A nanobody against the RelE toxin

The surface we are looking at is made of a strand near the start of the target chain, the helix that follows it, and strands and a loop near the chain's end. It belongs to the addiction module toxin RelE from Bifidobacteriaceae, and our binder is a nanobody. All structures and outcomes here are computed, so every change in binding is predicted rather than measured.

The target, possibly a single domain: MPKPPFYSPIYLRDVKKYKQKHYDIEQVINIVRLICNGADSRELATYRDHILKGSYKGVHELHVSADVLLLYQVKEDCIIFLRLGSHDDLF

The starting nanobody: EVQLVESGGGLVQPGGSLRLSCAASGGTSDDSGMGWFRQAPGKEREFVAAINGLLGSTAYADSVKGRFTISADNSKNTAYLQMNSLKPEDTAVYYCAKVSDSNDLDWGQGTLVTVSS

A model of the two together, with the target as the first chain:
């Protein structure tokens, strides 16, 4: 079942920064759409999607590109997009 | 903690219009988006519409596209849902939602919309 996207304030600031650097945000938008439409683990494996452990339990880490990660959580009613950034910026 | 207060619900005839408001207070960021969900008796809660002020983007459920419009007044931390061409199938309790600091949705108490002759 499709789930609507919601965005954390930090995620929105992350996207704004990448847009200002002329990063291809369309990649991110297409991946967000894919996630919200219920893409299964095989479809997301192309992006090395996986669930983090420890203090980030339940958070998905997905690779938009080599150095750009997308963090998100799947909730009962929605998908919450948390962060967009490099490993060093996020961790 | 974010407190969300919905208003504007009521009884309206088919084909009529209503405007719902959701005022947010106590939030940690003015940038996070707001959305509307609804729940009819005996049915699961379903998404209606969302708006993200920073990106200027909106999303709508297919069942309301073209009839409902979501907007925001960031100076008042308020989102609005303009509902036109209302149908009996739109009868539900409408809930406002906003992303919390704990990366979950905070919910309002709900406002009842009844579309009936």
């Amino acid at each position: 079942m499709p789930k609507p996207p919601f965005y954390s304030p930090i995620y929105l600031r992350d996207v704004k920064k990448y847009k200002q650097k002329h990063y291809d945000i369309e990649q991110v938008i297409n991946i967000v759409r894919l996630i919200c439409n219920g893409a299964d683990s095989r479809e997301l494996a192309t992006y090395r999607d996986h669930i983090l452990k420890g203090s980030y339990k339940g958070v998905h880490e997905l690779h938009v590109s080599a150095d750009v990660l997308l963090l998100y959580q799947v909730k009962e009613d929605c998908i919450i997009f948390l962060r967009l950034g490099s490993h060093d910026d996020l961790f | 903690e974010v407190q969300l207060v919905e208003s504007g619900g009521g009884l309206v005839q088919p084909g009529g219009s209503l405007r719902l408001s959701c005022a947010a207070s106590g939030g940690t960021s003015d940038d996070s988006g707001m959305g509307w969900f609804r729940q009819a008796p005996g049915k699961e809660r379903e998404f209606v519409a969302a708006i993200n002020g920073l990106l200027g983007s909106t999303a709508y459920a297919d069942s309301v596209k073209g009839r409902f419009t979501i907007s925001a007044d960031n100076s008042k931390n308020t989102a609005y849902l303009q509902m036109n061409s209302l149908k009996p199938e739109d009868t539900a309790v409408y809930y406002c939602a906003k992303v919390s600091d704990s990366n979950d949705l905070d919910w309002g108490q709900g406002t009842l919309v009844t579309v009936s002759s």

Numbering runs straight along each chain, without an antibody scheme. At the start, the nanobody's F37, A50, V99 and L105 gather around target F6. Its CDR1 meets target P9, its CDR2 covers target Y7 and L12, and its framework R45 forms a salt bridge with target D77. Swaps are always in the nanobody, and each variant is built on and compared with the template, our best design so far.

1. We begin with G33S/G35L/N103S, which ranks far lower. In the template, the CDR1 glycines graze target Y7 and F6, while N103 in CDR3 touches target L82 and makes a backbone hydrogen bond to target K75. The variant cannot be placed reliably. Leucine at 35 may crowd the aromatic ring, but these swaps cannot be judged separately.

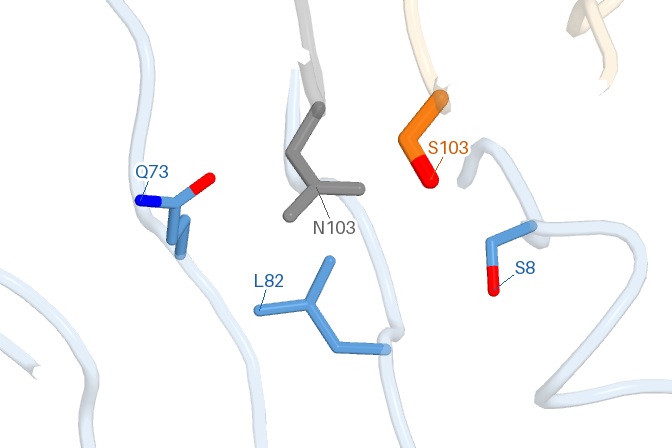
N103S near target S8, Q73 and L82, with the old side chain gray, the new one orange and target residues blue. In every panel, a dashed line is a polar contact in that particular model; the description keeps to bonds found in a majority of the models.

2. A97P, at the base of CDR3, is predicted to be harmful. Both residues only brush target F6. Elsewhere, binder L55 gains target I29, but S32, A50 and W107 lose target P9, F6 and D77, respectively. Proline restricts the backbone and has no amide hydrogen, so it may disturb how the loop sits.

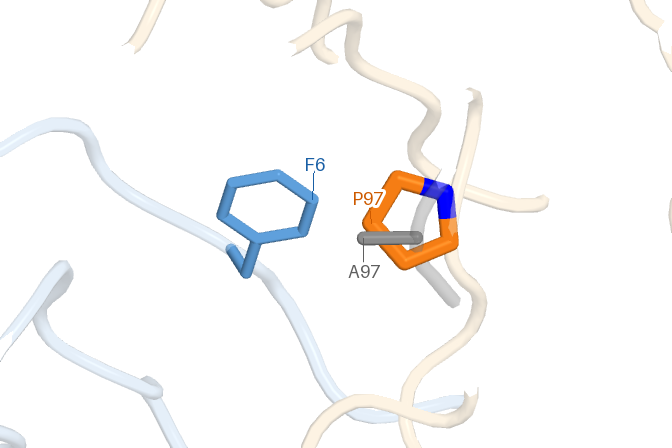
A97P beside target F6.

3. S32E/V99I/L105F is much less likely to bind, by the model. S32 starts against target P9, and V99 and L105 against target F6, with L105 also reaching C78. No dependable complex emerges. Enlarging both CDR3 residues could overfill the space around F6, though the new charge might also matter.

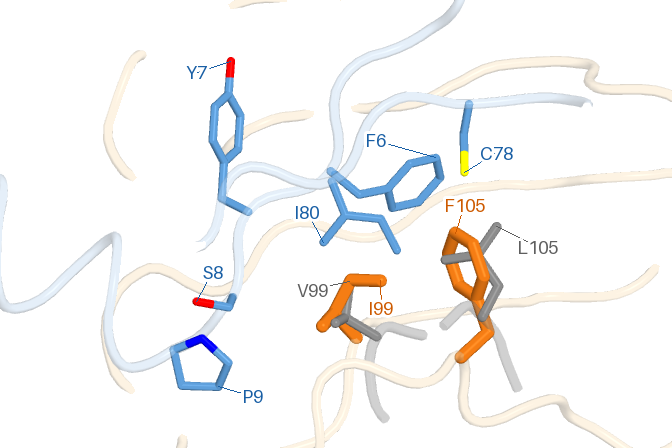
V99I and L105F with target F6, Y7, S8, P9, C78 and I80.

4. S102D is predicted to be harmless. Neither serine nor aspartate at this CDR3 position keeps hold of the target, so the added charge presumably faces solvent. We keep the template.

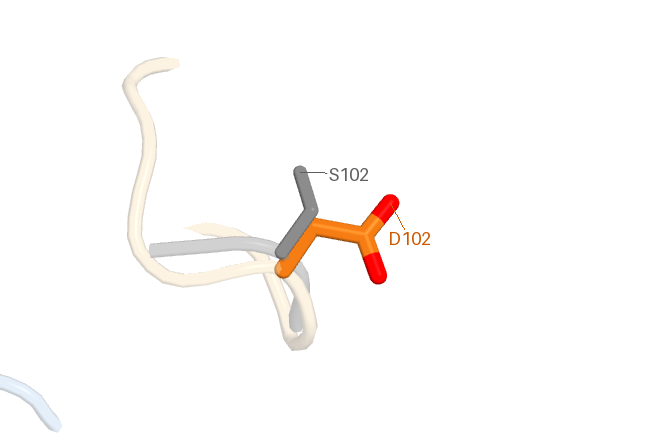
S102D, with no target residue near enough to draw.

5. With V99Q, the ranking falls a long way. Valine rests against target F6, whereas the glutamine variant has no trustworthy position on the target. This swap stands alone, and it suggests that a longer, polar side chain is a poor partner for that nonpolar ring.

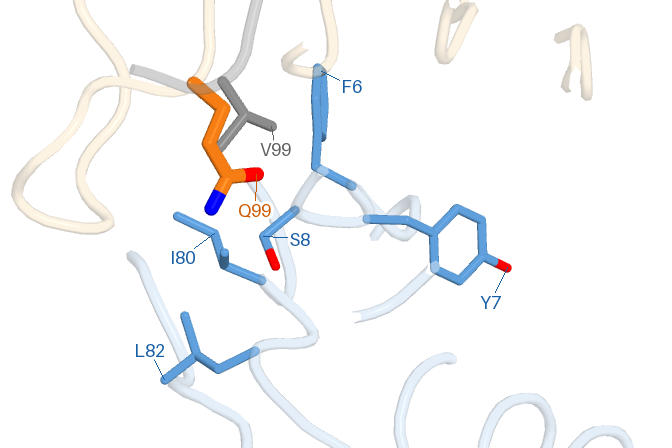
V99Q with target F6, Y7, S8, I80 and L82.

6. Next door, S100G ranks about the same. Neither residue engages the target consistently, although binder V99 now reaches target S8. The serine seems dispensable, but the template stays.

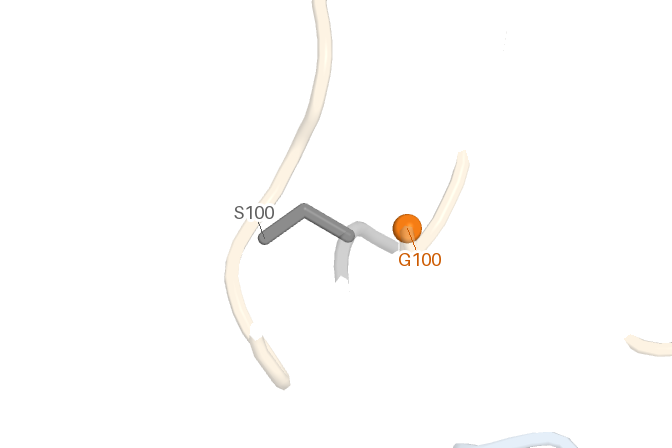
S100G, with no target residue within drawing range.

7. L54R, in CDR2, leaves predicted binding essentially unchanged. Leucine lies against L12 on the target helix, while arginine sits near the positive charge of target K16. We might expect a penalty, and the contacts do not explain its absence. We stay with leucine.

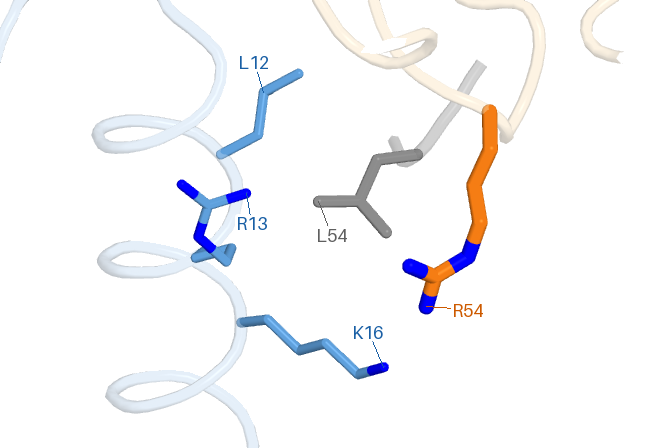
L54R near target L12, R13 and K16.

8. S32N/G33E/L105S is predicted to be very harmful. It alters CDR1 beside target P9 and Y7, and removes the leucine covering target F6 and C78. The model finds no convincing arrangement. Lost nonpolar contact and a charge forced against the target strand are both plausible causes.

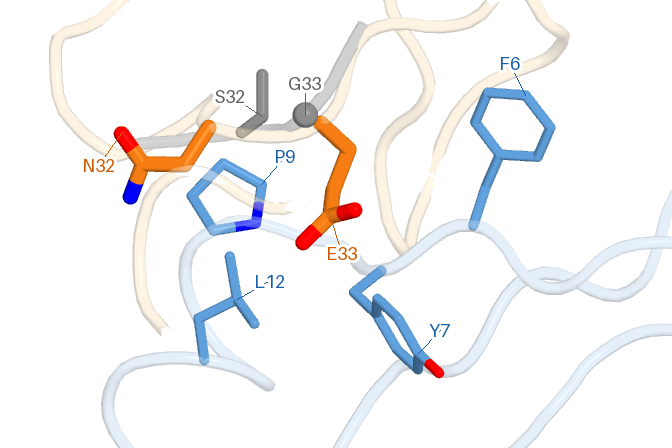
G33E and S32N with target F6, Y7, P9 and L12, the variant overlaid on the earlier design's pose.

9. G33S/N52A/N103D ranks higher. Where glycine only grazed target Y7, S33 touches target F6 and hydrogen-bonds to the Y7 backbone through both its own backbone and its side chain. A52 keeps the contact with Y7, and D103 keeps target L82 but loses the backbone bond to K75. The bonds along the strand may explain the gain, though no swap is isolated. This becomes the template.

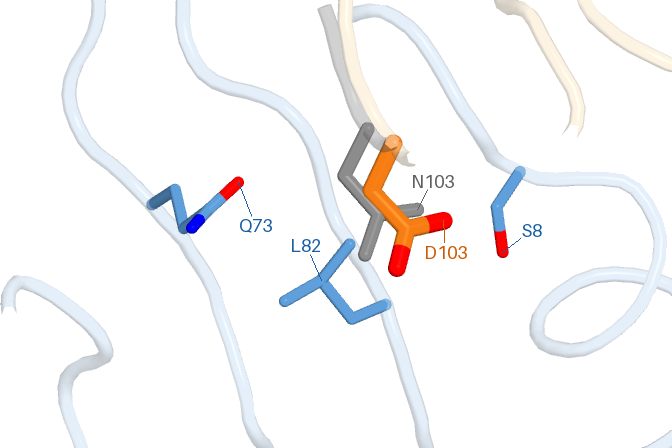
N103D with target S8, Q73 and L82.

10. D30S/A50L/L105V ranks far lower. Position 30 lets go of target P9. The larger L50 adds target P5 to its contact with F6, while the shorter V105 keeps target C78 and I80 but loses F6. Binder F47 also loses that ring. Although binder A97 now meets F6 and D31 pairs with target R13, the rearranged cluster apparently fits less well.

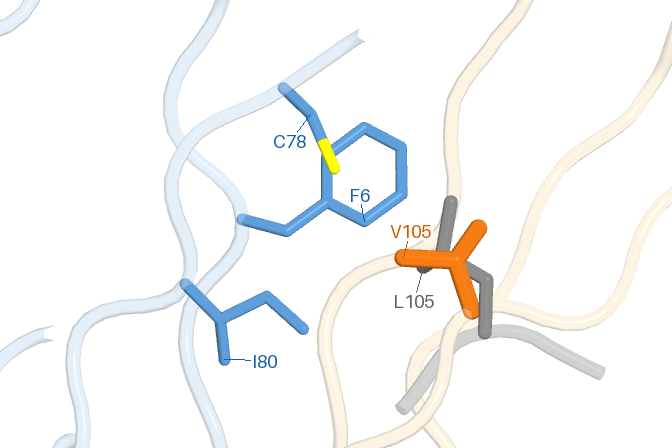
L105V with target F6, C78 and I80.

11. For D104E, in CDR3, the model sees no real difference. Either acid forms a salt bridge with target K75, whose flexible side chain can probably accommodate the extra length. The template is unchanged.

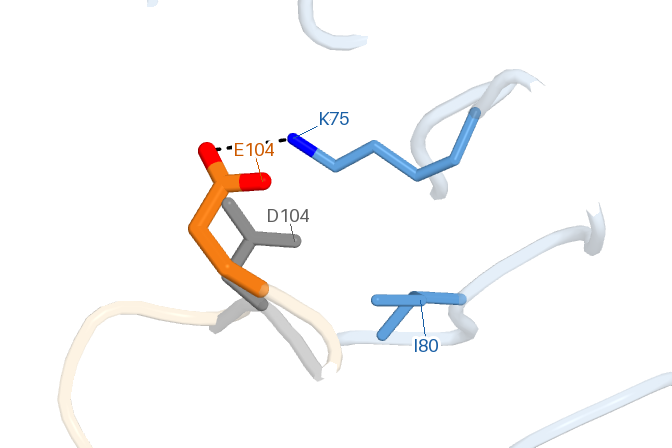
D104E near target K75 and I80.

12. S32V is more likely to bind, by the model. Curiously, valine gives up serine's contact with target P9, and binder S33 loses target F6 and its hydrogen bonds to Y7. In exchange, binder D31 forms a salt bridge with target K16, and binder L55 and V99 settle against target Y7. The benefit therefore looks indirect, perhaps through a reshaped CDR1. We adopt this as the template.

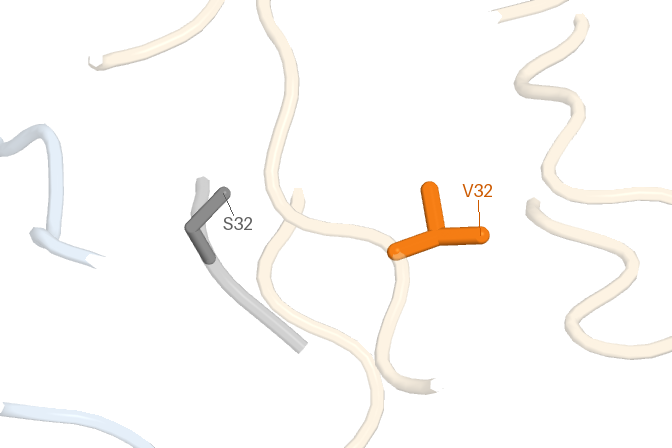
S32V, with the old binder overlaid on the new pose and no target residue near enough to draw.

13. V99T/S100F/D103L ranks lower. Threonine has valine's shape but carries a hydroxyl, and it loses target F6 and Y7 while keeping S8 and I80. F100, like serine, only skims target P9. L103 adds target V59 and a backbone bond to K75, and binder S33 regains a bond to target Y7. These gains seem outweighed, especially as binder D31 and F47 also lose target K16 and F6.

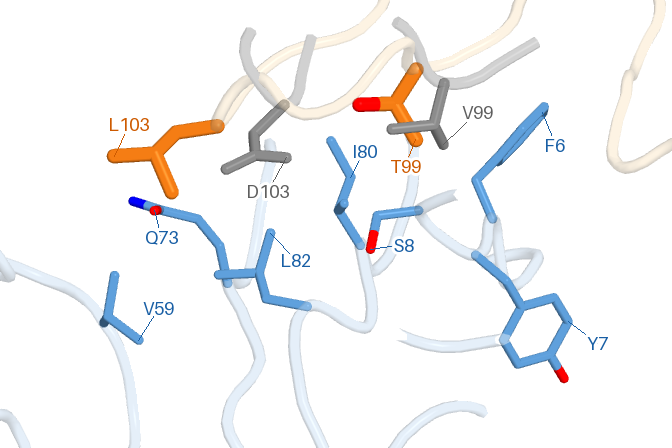
V99T and D103L with target F6, Y7, S8, V59, Q73, I80 and L82.

14. G53T/S100G/D104N is predicted to be helpful. In the current template, D104 only brushes target K75 and I80, whereas N104 hydrogen-bonds to K75. T53 in CDR2 and G100 make no lasting contact, but binder V99 extends to target P9. Glycine may let CDR3 settle closer, yet it was neutral alone on the starting design, so the credit stays with the combination. This is our new template.

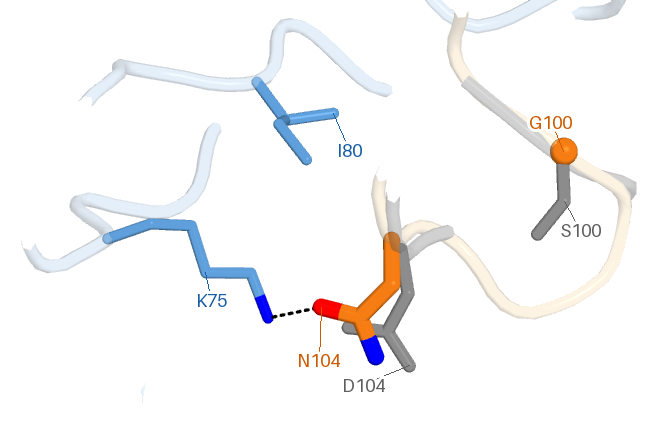
D104N and S100G with target K75 and I80.

15. D30L/D31A/A52L is far less likely to bind, by the model. Both aspartates form salt bridges with target K16 in the template, and their nonpolar replacements make no stable contact. L52 meets target P5 instead of Y7. Binder S33 moves against target Y7, but L54 loses target K16 and K19, and F47 loses target F6. Lost charge pairing and extra bulk could each contribute.

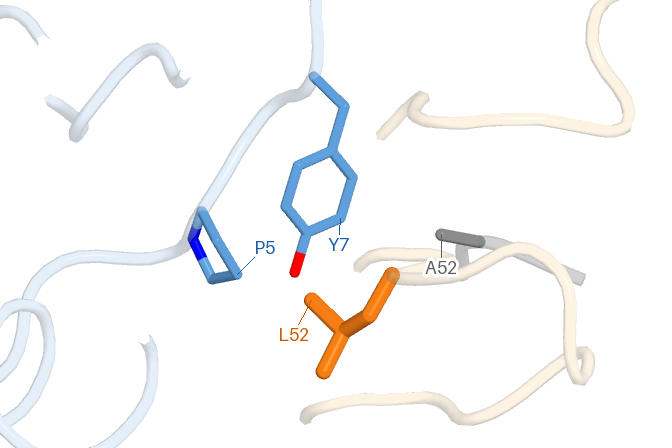
A52L with target P5 and Y7.

16. S33I/L54Q/N104D ranks much lower. In the template, S33 lightly touches target Y7 and L12, and N104 bonds to target K75. L54 lies along target L12, V15 and K16, with a backbone hydrogen bond to K19. The variant's placement is too uncertain to read. Earlier templates carried D104, so suspicion falls more on bulk at 33 or polarity at 54.

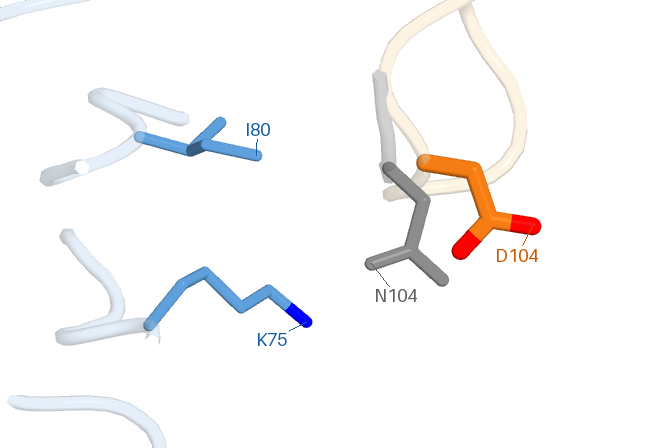
N104D with target K75 and I80, the variant overlaid on the earlier design's pose.

17. The model finds S33T/L54W/V99I very harmful. T33 gains target F6 and a bond to the Y7 backbone. W54 still covers the target helix but loses the bond to K19, and I99 keeps target F6 and Y7 while losing S8, P9 and I80. Binder W107 gains target D77, but D31 and F47 lose target K16 and F6. The larger side chains may keep the surfaces from seating together.

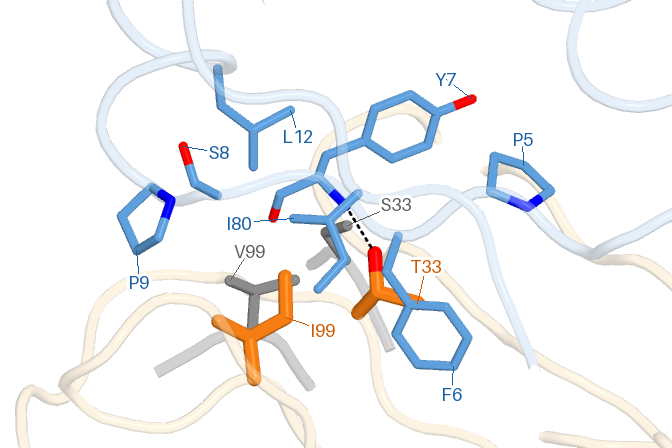
V99I and S33T with target P5, F6, Y7, S8, P9, L12 and I80.

18. T28N/L54F/L55W ranks lower. Position 28 in CDR1 stays clear of the target. F54 loses target L12 and the backbone bond to K19. W55 also leaves L12, hydrogen-bonding to target Y7 and reaching Y11, I25 and I29. Binder S33 gains a bond to target Y7, but F47 loses target F6, and framework E44 approaches the similarly charged target E76. The aromatics reach new surface, possibly at the cost of the overall fit.

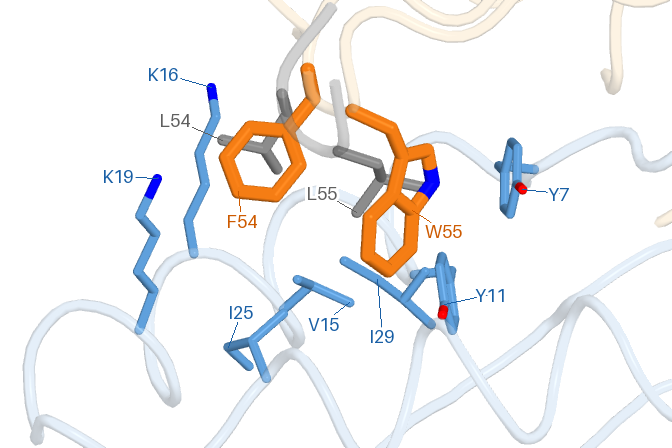
L55W and L54F with target Y7, Y11, V15, K16, K19, I25 and I29.

19. S33A is predicted to be harmless. Serine only grazes target Y7 and L12, and alanine still grazes L12. The hydroxyl appears to matter little in this template, which we keep.

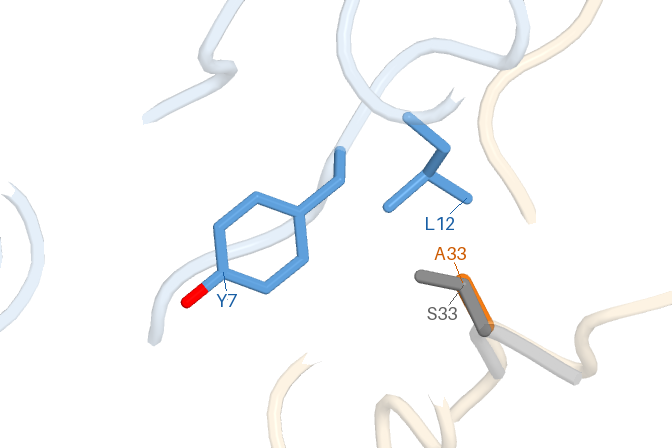
S33A near target Y7 and L12.

The best design overall is variant 14, carrying S32V/G33S/N52A/G53T/S100G/N103D/D104N. It ranks far higher than the start, and its interface is predicted with confidence.

Its sequence: EVQLVESGGGLVQPGGSLRLSCAASGGTSDDVSMGWFRQAPGKEREFVAAIATLLGSTAYADSVKGRFTISADNSKNTAYLQMNSLKPEDTAVYYCAKVGDSDNLDWGQGTLVTVSS

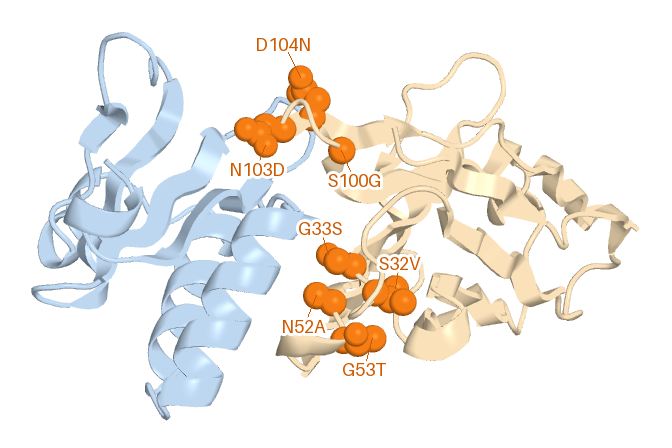
The whole final complex, with the target pale blue, the binder pale orange and side chains that differ from the start as orange spheres.

So what does this target want? The predictions favor a close nonpolar fit around target F6, supplied by binder F37, F47, V99 and L105, with A52 and L55 against target Y7. They favor leucines at binder 54 and 55 along the target helix, although arginine at 54 is tolerated in the starting design. Around this core, the preferred design pairs binder D30 and D31 with target K16, R45 with target D77, and N104 with target K75. Valine at binder 32 helps, apparently indirectly, and a small serine or alanine suits 33.

The clearest things to avoid, by the model, are glutamine at binder 99 and proline at 97. Combinations that replace L105, enlarge 50, 52, 54 or 55, or remove the CDR1 acids also rank lower, though the individual swaps remain untested. Above all, the predictions favor preserving the fit around target F6, since new contacts elsewhere repeatedly fail to make up for disturbing it.